Engineer: The target is a bacterial carbon monoxide dehydrogenase, possibly just one domain of it: MKLSATYQLAATREKVFASITDPAVLQRCIDGCEKMLKTSEDSYDAHLRIGVAGLKGNYVGKVQLKDKKPPESYTLILEGKGGPGFVKGTAQIQLIAKTDQTELCCNADVQVGGLIAAIGSRLIEATAKKMMDDFFKKFAQQISTS

The starting binder is an antibody Fv: VH: QVQLQESGPGLVKPSETLSLTCTVSGFSIDDDILHWVRQAPGKGLEWLGVIIQGGIRVYNTPFTSRLTISVDTSKNQFSLKLSSVTAADTAVYYCARQPDDDINHWGQGTLVTVSS VL: EIVLTQSPDFQSVTPKEKVTITCRASQSVFDFLHWYQQKPDQSPKLLIKHAYERASGIPSRFSGSGSGTDFTLTINSLEAEDAATYYCQQSYSANATFGQGTKLEIK

This is the structural model for those sequences.
């Protein structure tokens, strides 16, 4: 499953990069995130409670950064495991400097397994898109007020 | 505590429909993932199917034409119907809960014999 | 469909010995492989989840290993109460499957 989106952020690329790697910022921007722990310079563990039907449950996740070219690009390696199954993915993030703001381009490729796959690709895609949009809306608010 | 109990007729005639109910307590059927698994005498475990939150069902491929899993949330019960049974359907039938990522909390099982 | 093949089908064992049971998947299931113990006339009991994680209350003599297609359940220093049939099960696909079982008996 492939997802793409572009977001306009009222901050420099350097501020965006620093904020998106801050576990306190990530925890505030992810719905249902009960815990976000930085486990190394490039890795995070997350604990989430999801309330969407068919996907409901507690999930543990891992996020890893790869191929970093600060402040312009990086790749996120995403894993999630919960009661109904698992999610694995990559997200390619590009930050383009604009006058007094940053354009963030996100291209993600996501794989699901276990019982999550039985929910149907349309509902899974809609849920993933909504979660991604909600994250970046909250993120944009967080970095514009500081 | 979490409890699951299978109930239904112990004897079913060939070509008829096997019908079983699993009564659960200690959790809401709406919040969980529930499986049916069977075991023929002297044989291994055979997964039959599952019902997920929201009523989505997955059936093991050989059973897709004969198996129906349903839920009654008001009674905290879920059910198995297996049509057109033969002697090969004689087994102990288990209901089981999947609270997270593994099948845990099994009922005691009920033997169903298919015989004339 | 993902087929799980266990080996051996049956093993007669002496207490205090180390016992190894294998499970081979027909395709990679990563670490979505679980082990169950079933004693005569009882329901199955979860032993190991995700290839290596002992379930709550399971003695430390039980351990699991492997990933991908090849998995092993090990009993270090077998006890008489461990006489049972053991099953592997995969949760990688929506269509769960079990191995055919491995029966352990005490000599």
């Amino acid at each position: 499953m492939k997802l793409s989106a572009t977001y306009q952020l009222a901050a420099t690329r350097e501020k965006v990069f620093a904020s998106i790697t801050d576990p306190a910022v990530l925890q505030r921007c992810i719905d249902g995130c009960e815990k976000m722990l930085k486990t190394s310079e490039d890795s995070y563990d997350a604990h989430l409670r999801i309330g969407v039907a068919g996907l409901k449950g507690n999930y543990v996740g891992k996020v890893q950064l790869k191929d970093k070219k600060p402040p312009e690009s990086y790749t996120l390696i995403l894993e999630g495991k919960g009661g109904p199954g698992f999610v694995k993915g990559t997200a390619q993030i590009q930050l383009i400097a604009k006058t007094d703001q940053t354009e963030l381009c996100c291209n993600a490729d996501v794989q699901v397994g276990g019982l999550i796959a039985a929910i149907g690709s349309r509902l899974i895609e809609a849920t993933a898109k909504k979660m991604m949009d909600d994250f970046f809306k909250k993120f944009a608010q967080q970095i514009s007020t500081s | 505590q979490v409890q699951l109990q299978e109930s239904g007729p112990g004897l079913v005639k060939p070509s008829e429909t096997l019908s079983l109910t699993c009564t659960v307590s200690g959790f809401s059927i709406d919040d969980d993932i529930l499986h049916w698994v069977r075991q023929a005498p002297g044989k291994g475990l055979e997964w039959l199917g599952v019902i997920i939150q929201g009523g989505i069902r997955v059936y093991n491929t050989p059973f897709t034409s004969r198996l129906t899993i349903s839920v009654d949330t008001s009674k905290n019960q879920f059910s198995l119907k297996l049509s057109s049974v033969t002697a090969a359907d004689t087994a102990v039938y288990y209901c089981a809960r999947q609270p997270d990522d593994d099948i845990n909390h099994w009922g005691q099982g009920t033997l169903v014999t298919v015989s004339s | 469909e993902i087929v799980l093949t266990q080996s051996p089908d049956f093993q007669s064992v002496t207490p205090k010995e180390k016992v190894t049971i294998t499970c081979r998947a027909s395709q990679s299931v990563f670490d979505f492989l679980h082990w169950y113990q079933q004693k005569p006339d009882q329901s199955p009991k979860l032993l190991i989840k995700h290839a290596y994680e002992r379930a709550s209350g399971i003695p430390s003599r039980f351990s699991g290993s492997g990933s991908g297609t090849d998995f092993t359940l090990t009993i270090n220093s077998l006890e008489a109460e461990d006489a049972a049939t053991y099953y592997c099960q995969q949760s990688y696909s929506a269509n769960a499957t079990f191995g055919q079982g491995t029966k352990l008996e005490i000599k």

Where does it sit?

Analyst: It covers target strand residues including Lys56, Lys81 and Phe86, loops at Gly83, Pro84 and Gly114, and a hydrophobic helical patch around Leu115. Numbering runs sequentially along each chain, without an antibody scheme. All structures and outcomes here are computed predictions, untested by experiment. Each variant is compared with the template, the best design so far.

Engineer: What does heavy-chain D101E do?

Analyst: Asp101, in CDR-H3, only grazes target Gly82 and Gly83. Predicted affinity is essentially unchanged, so the template stays. Glutamate reaches target Gly85, but placing a carboxylate there apparently brings no net benefit.

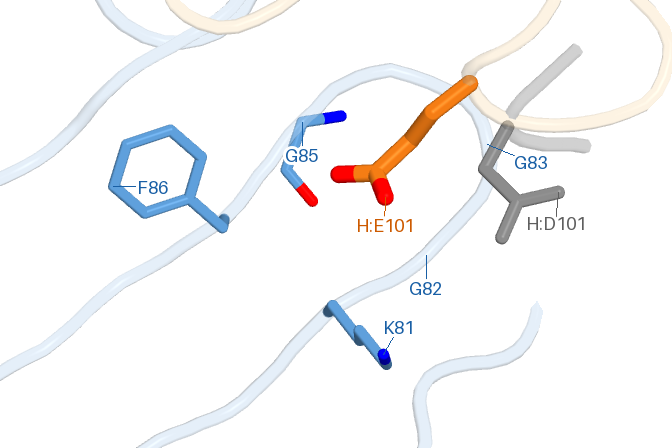
Heavy-chain D101E, with the old side chain gray, the new one orange, and target residues including Gly82, Gly83 and Gly85 blue. Dashes in these pictures mark polar contacts in a single prediction; the text goes by what most predictions agree on, which may be fewer bonds.

Engineer: And heavy-chain V50Y?

Analyst: Val50, in CDR-H2, rests against target Leu115. The variant underperforms in silico, and valine stays. Tyrosine cannot be placed reliably, so its contacts are unknown, though the ring may be too large for the space.

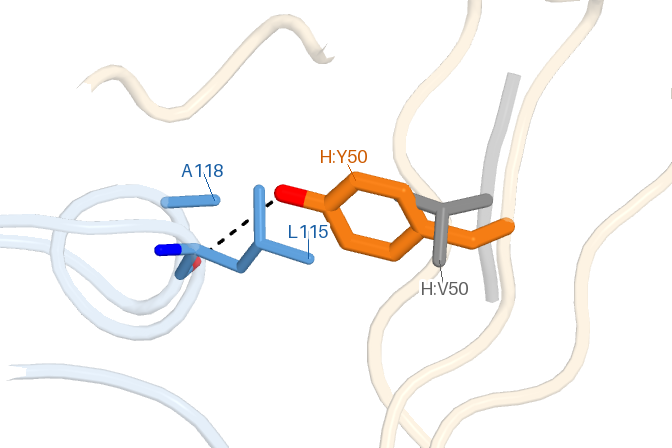
Heavy-chain V50Y with target Leu115 and Ala118.

Engineer: What about light-chain A94M?

Analyst: Ala94, in CDR-L3, also touches target Leu115. The predicted effect is positive, and this variant becomes the template. Methionine keeps that contact and adds target Ala117 and Ala118. Its long, flexible side chain probably buries nonpolar helix surface that alanine cannot reach.

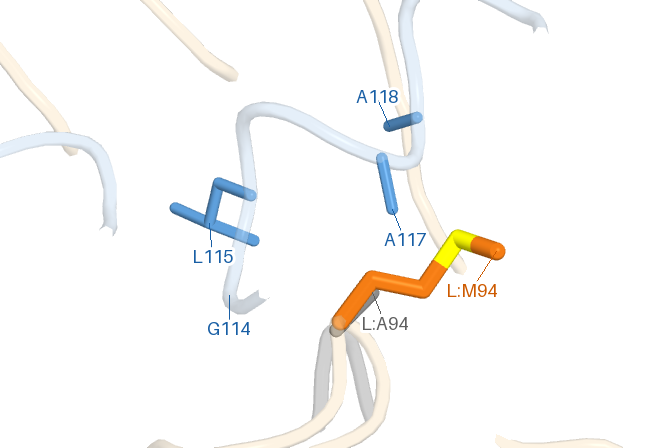
Light-chain A94M with target Leu115, Ala117 and Ala118.

Engineer: How does heavy-chain I52F fare?

Analyst: Ile52, in CDR-H2, is another neighbor of target Leu115. Predicted affinity is far lower, so isoleucine stays. No dependable pose emerges for phenylalanine. Both residues are hydrophobic, which suggests a problem of size or shape.

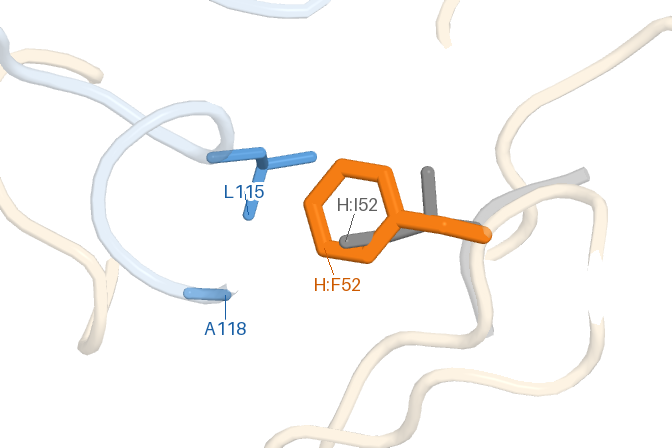
Heavy-chain I52F, laid onto the template's pose, with target Leu115 and Ala118.

Engineer: And heavy-chain I56F?

Analyst: In the template, this CDR-H2 isoleucine lies against target Ile119. The edit is expected to hurt badly and is dropped. The variant's placement is uncertain, but a rigid ring may not fit where the branched chain meets the helix.

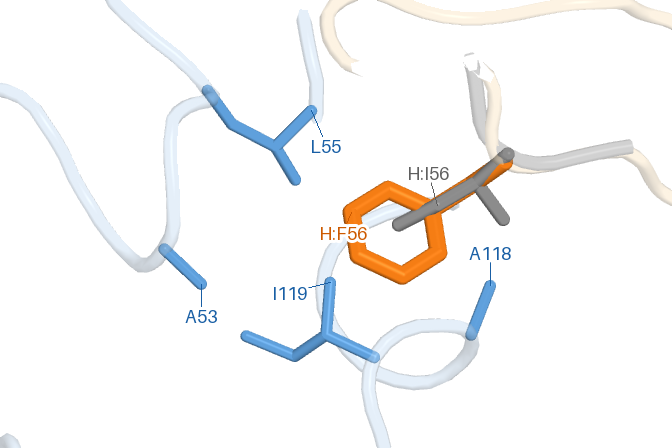
Heavy-chain I56F with target Leu55, Ala118 and Ile119.

Engineer: What happens with heavy-chain D101M?

Analyst: Asp101 still just brushes target Gly82 and Gly83. This variant outperforms the template in silico by a wide margin and replaces it. Methionine lies against target Gly85 and Phe86. Elsewhere, light-chain Phe30 gains contact with target Phe86, and light-chain Phe32 with target Lys88. Glycine leaves the strand's surface open, and a nonpolar chain can plausibly cover it without the cost of stripping water from a carboxylate. That would explain why glutamate's extra length alone does little.

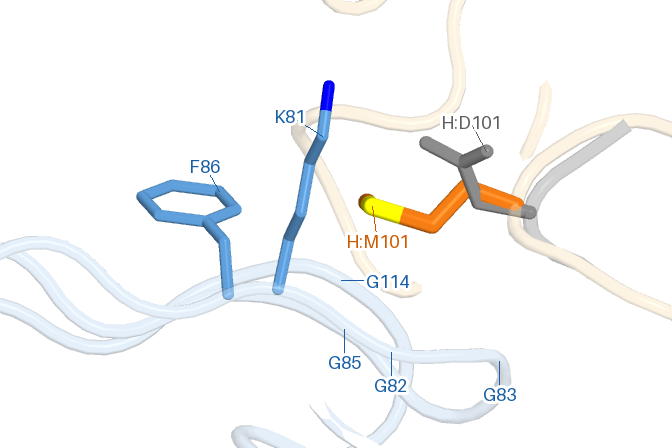
Heavy-chain D101M with target Gly82, Gly83, Gly85 and Phe86.

Engineer: What does heavy-chain I33M do?

Analyst: Ile33, in CDR-H1, contacts target Pro84 and Leu115. The predicted effect is negative, so isoleucine remains. Methionine keeps both partners and adds target Gly83, while light-chain Phe32 loses target Lys88. Isoleucine's stiffer, branched shape may fit better even though it reaches less of the target.

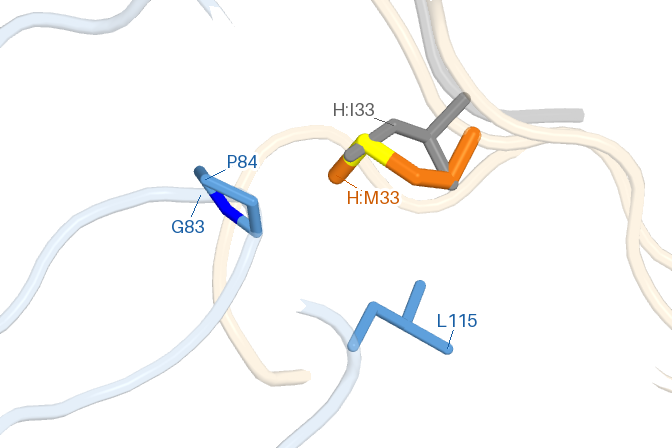
Heavy-chain I33M with target Gly83, Pro84 and Leu115.

Engineer: How about heavy-chain M101L?

Analyst: Met101 spans target Gly85 and Phe86. Predicted affinity is lower with leucine, and methionine is kept. Leucine retains only Gly85, and light-chain Phe30 also loses target Phe86. The position seems to need reach as well as nonpolar character.

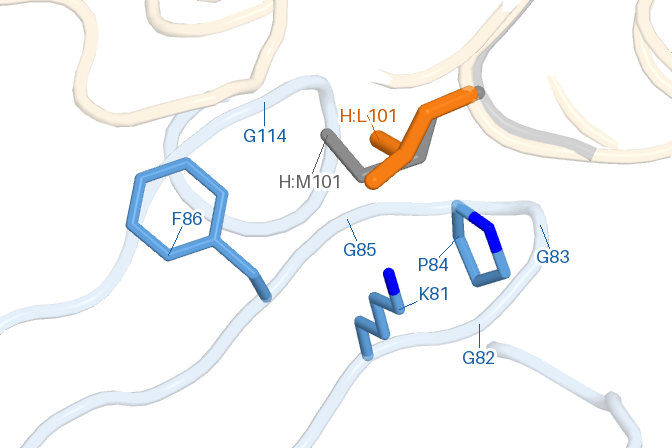
Heavy-chain M101L with target residues including Gly85 and Phe86.

Engineer: And heavy-chain D31E?

Analyst: This CDR-H1 aspartate forms a salt bridge with target Lys56. The predicted effect is neutral, and the template stands. Glutamate finds no lasting partner, and light-chain Phe32 loses target Lys88. The bridge probably contributes little, as is common for ion pairs exposed to water.

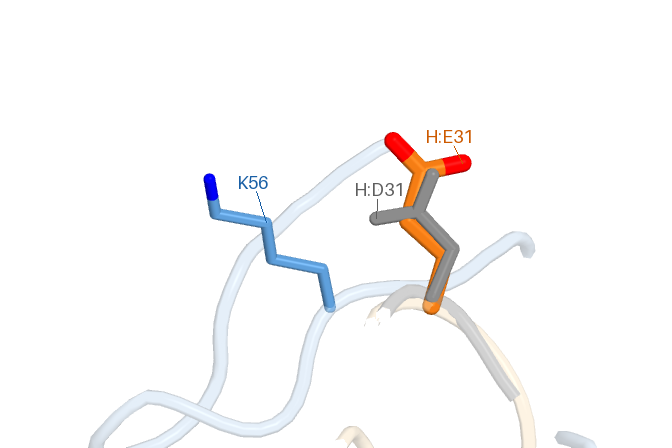
Heavy-chain D31E with target Lys56.

Engineer: What comes of light-chain S93T?

Analyst: Ser93, in CDR-L3, makes glancing contact with target Gly114. The variant performs about level with the template in silico and is not adopted. Threonine's contact is just as marginal, so its added methyl seems to offer little. Light-chain Phe30 loses target Phe86 at no evident cost.

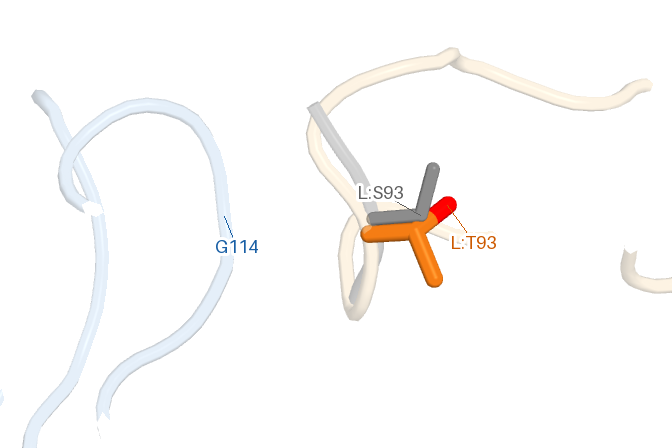
Light-chain S93T with target Gly114.

Engineer: And light-chain N95Q?

Analyst: Asn95, also in CDR-L3, has no persistent contact with the target. Predicted affinity hardly moves, so asparagine stays. Glutamine has none either, which probably explains the indifference.

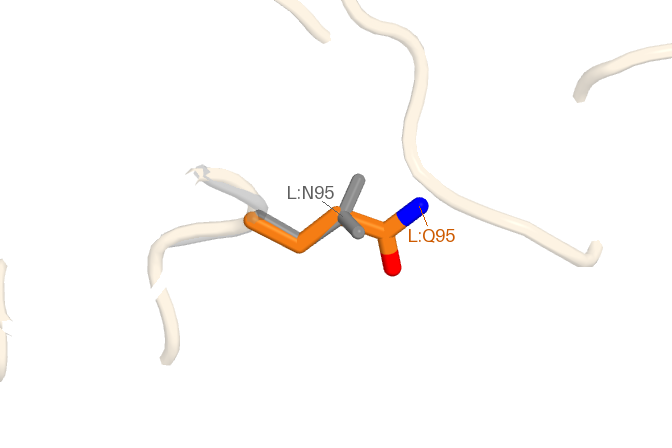
Light-chain N95Q, with no target residue near enough to draw.

Engineer: What about heavy-chain V50W?

Analyst: Val50 still sits against target Leu115. The predicted effect is strongly negative, and the edit is discarded. Tryptophan has no trustworthy pose. Taken with tyrosine, it suggests that this spot lacks room for large aromatics.

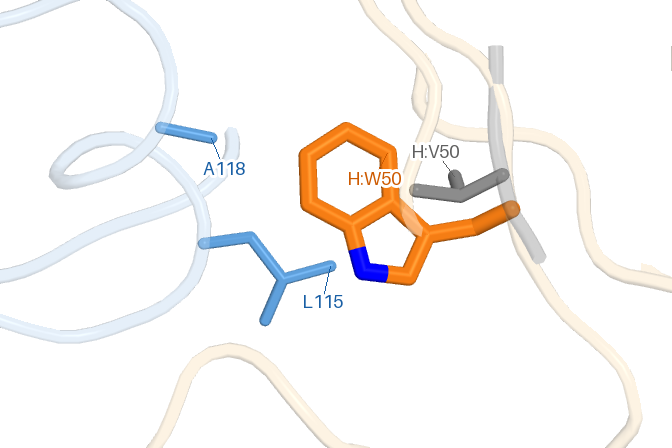
Heavy-chain V50W with target Leu115 and Ala118.

Engineer: How does heavy-chain I33Y compare?

Analyst: Ile33 bridges target Pro84 and Leu115. The variant underperforms severely in silico, leaving the template as it is. Tyrosine touches the same residues, while light-chain Phe30 loses target Phe86. That loss also accompanies the neutral light-chain S93T, so the contacts do not explain the drop. As with methionine here, a poorer shape match is possible.

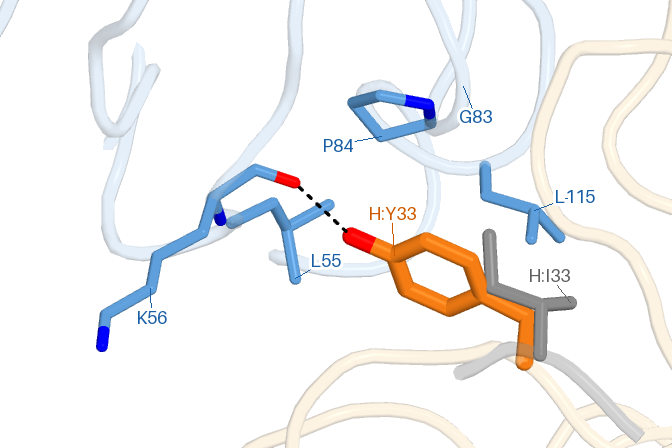
Heavy-chain I33Y with target residues including Pro84 and Leu115.

Engineer: What does light-chain D31E do?

Analyst: This CDR-L1 aspartate pairs with target Lys81 in the starting design but has no stable partner in the template. The edit is expected to help and is carried forward. Glutamate forms a salt bridge with target Lys88, while also nearing the like charge of target Glu79. The extra methylene presumably allows an attraction that outweighs the repulsion.

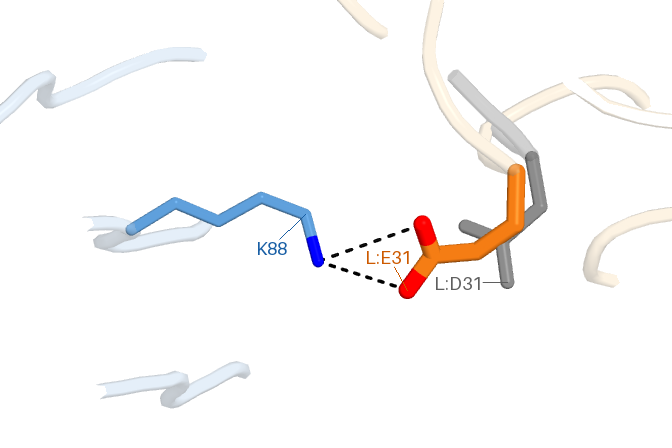
Light-chain D31E with target Lys88.

Engineer: Which design is best overall?

Analyst: The one combining light-chain A94M, heavy-chain D101M and light-chain D31E. Its predicted affinity is far higher than the starting design's, and its interface is modelled with confidence: VH: QVQLQESGPGLVKPSETLSLTCTVSGFSIDDDILHWVRQAPGKGLEWLGVIIQGGIRVYNTPFTSRLTISVDTSKNQFSLKLSSVTAADTAVYYCARQPDMDINHWGQGTLVTVSS VL: EIVLTQSPDFQSVTPKEKVTITCRASQSVFEFLHWYQQKPDQSPKLLIKHAYERASGIPSRFSGSGSGTDFTLTINSLEAEDAATYYCQQSYSMNATFGQGTKLEIK

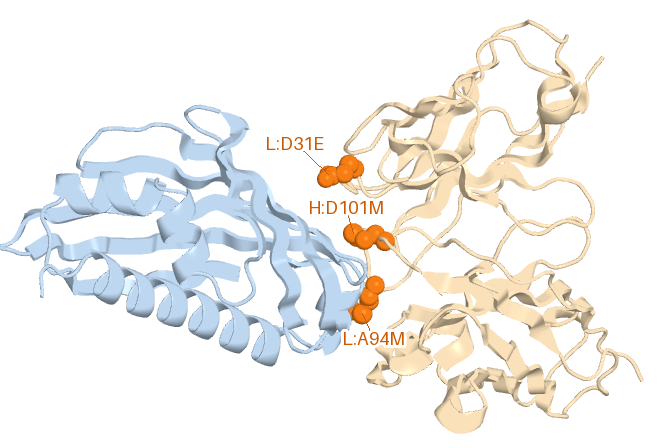
The final complex, with the target pale blue, the binder pale orange, and side chains that differ from the start as orange spheres.

Engineer: So what does this target want from a binder?

Analyst: The predictions favor closely fitted nonpolar contact around target Leu115 and Phe86. Branched aliphatic residues, heavy-chain Ile33, Val50, Ile52 and Ile56, suit the surface formed by target Pro84, Leu115 and Ile119. Long, flexible methionines suit heavy-chain position 101, reaching target Gly85 and Phe86, and light-chain position 94, reaching target Ala117 and Ala118. Light-chain position 31 favors an acid long enough to meet target Lys88.

Light-chain Phe30, Phe32 and Tyr92 surround target Phe86. Heavy-chain Gln53 and Gln98 hydrogen-bond to the target's backbone, and light-chain Glu53 pairs with target Lys81. No variant edits these, so their importance is inferred from contacts alone.

Conservative edits at heavy-chain position 31 and light-chain positions 93 and 95 make little predicted difference. The predictions argue against an acid or the shorter leucine at heavy-chain position 101, methionine at heavy-chain position 33, and aromatic rings at heavy-chain positions 33, 50, 52 and 56.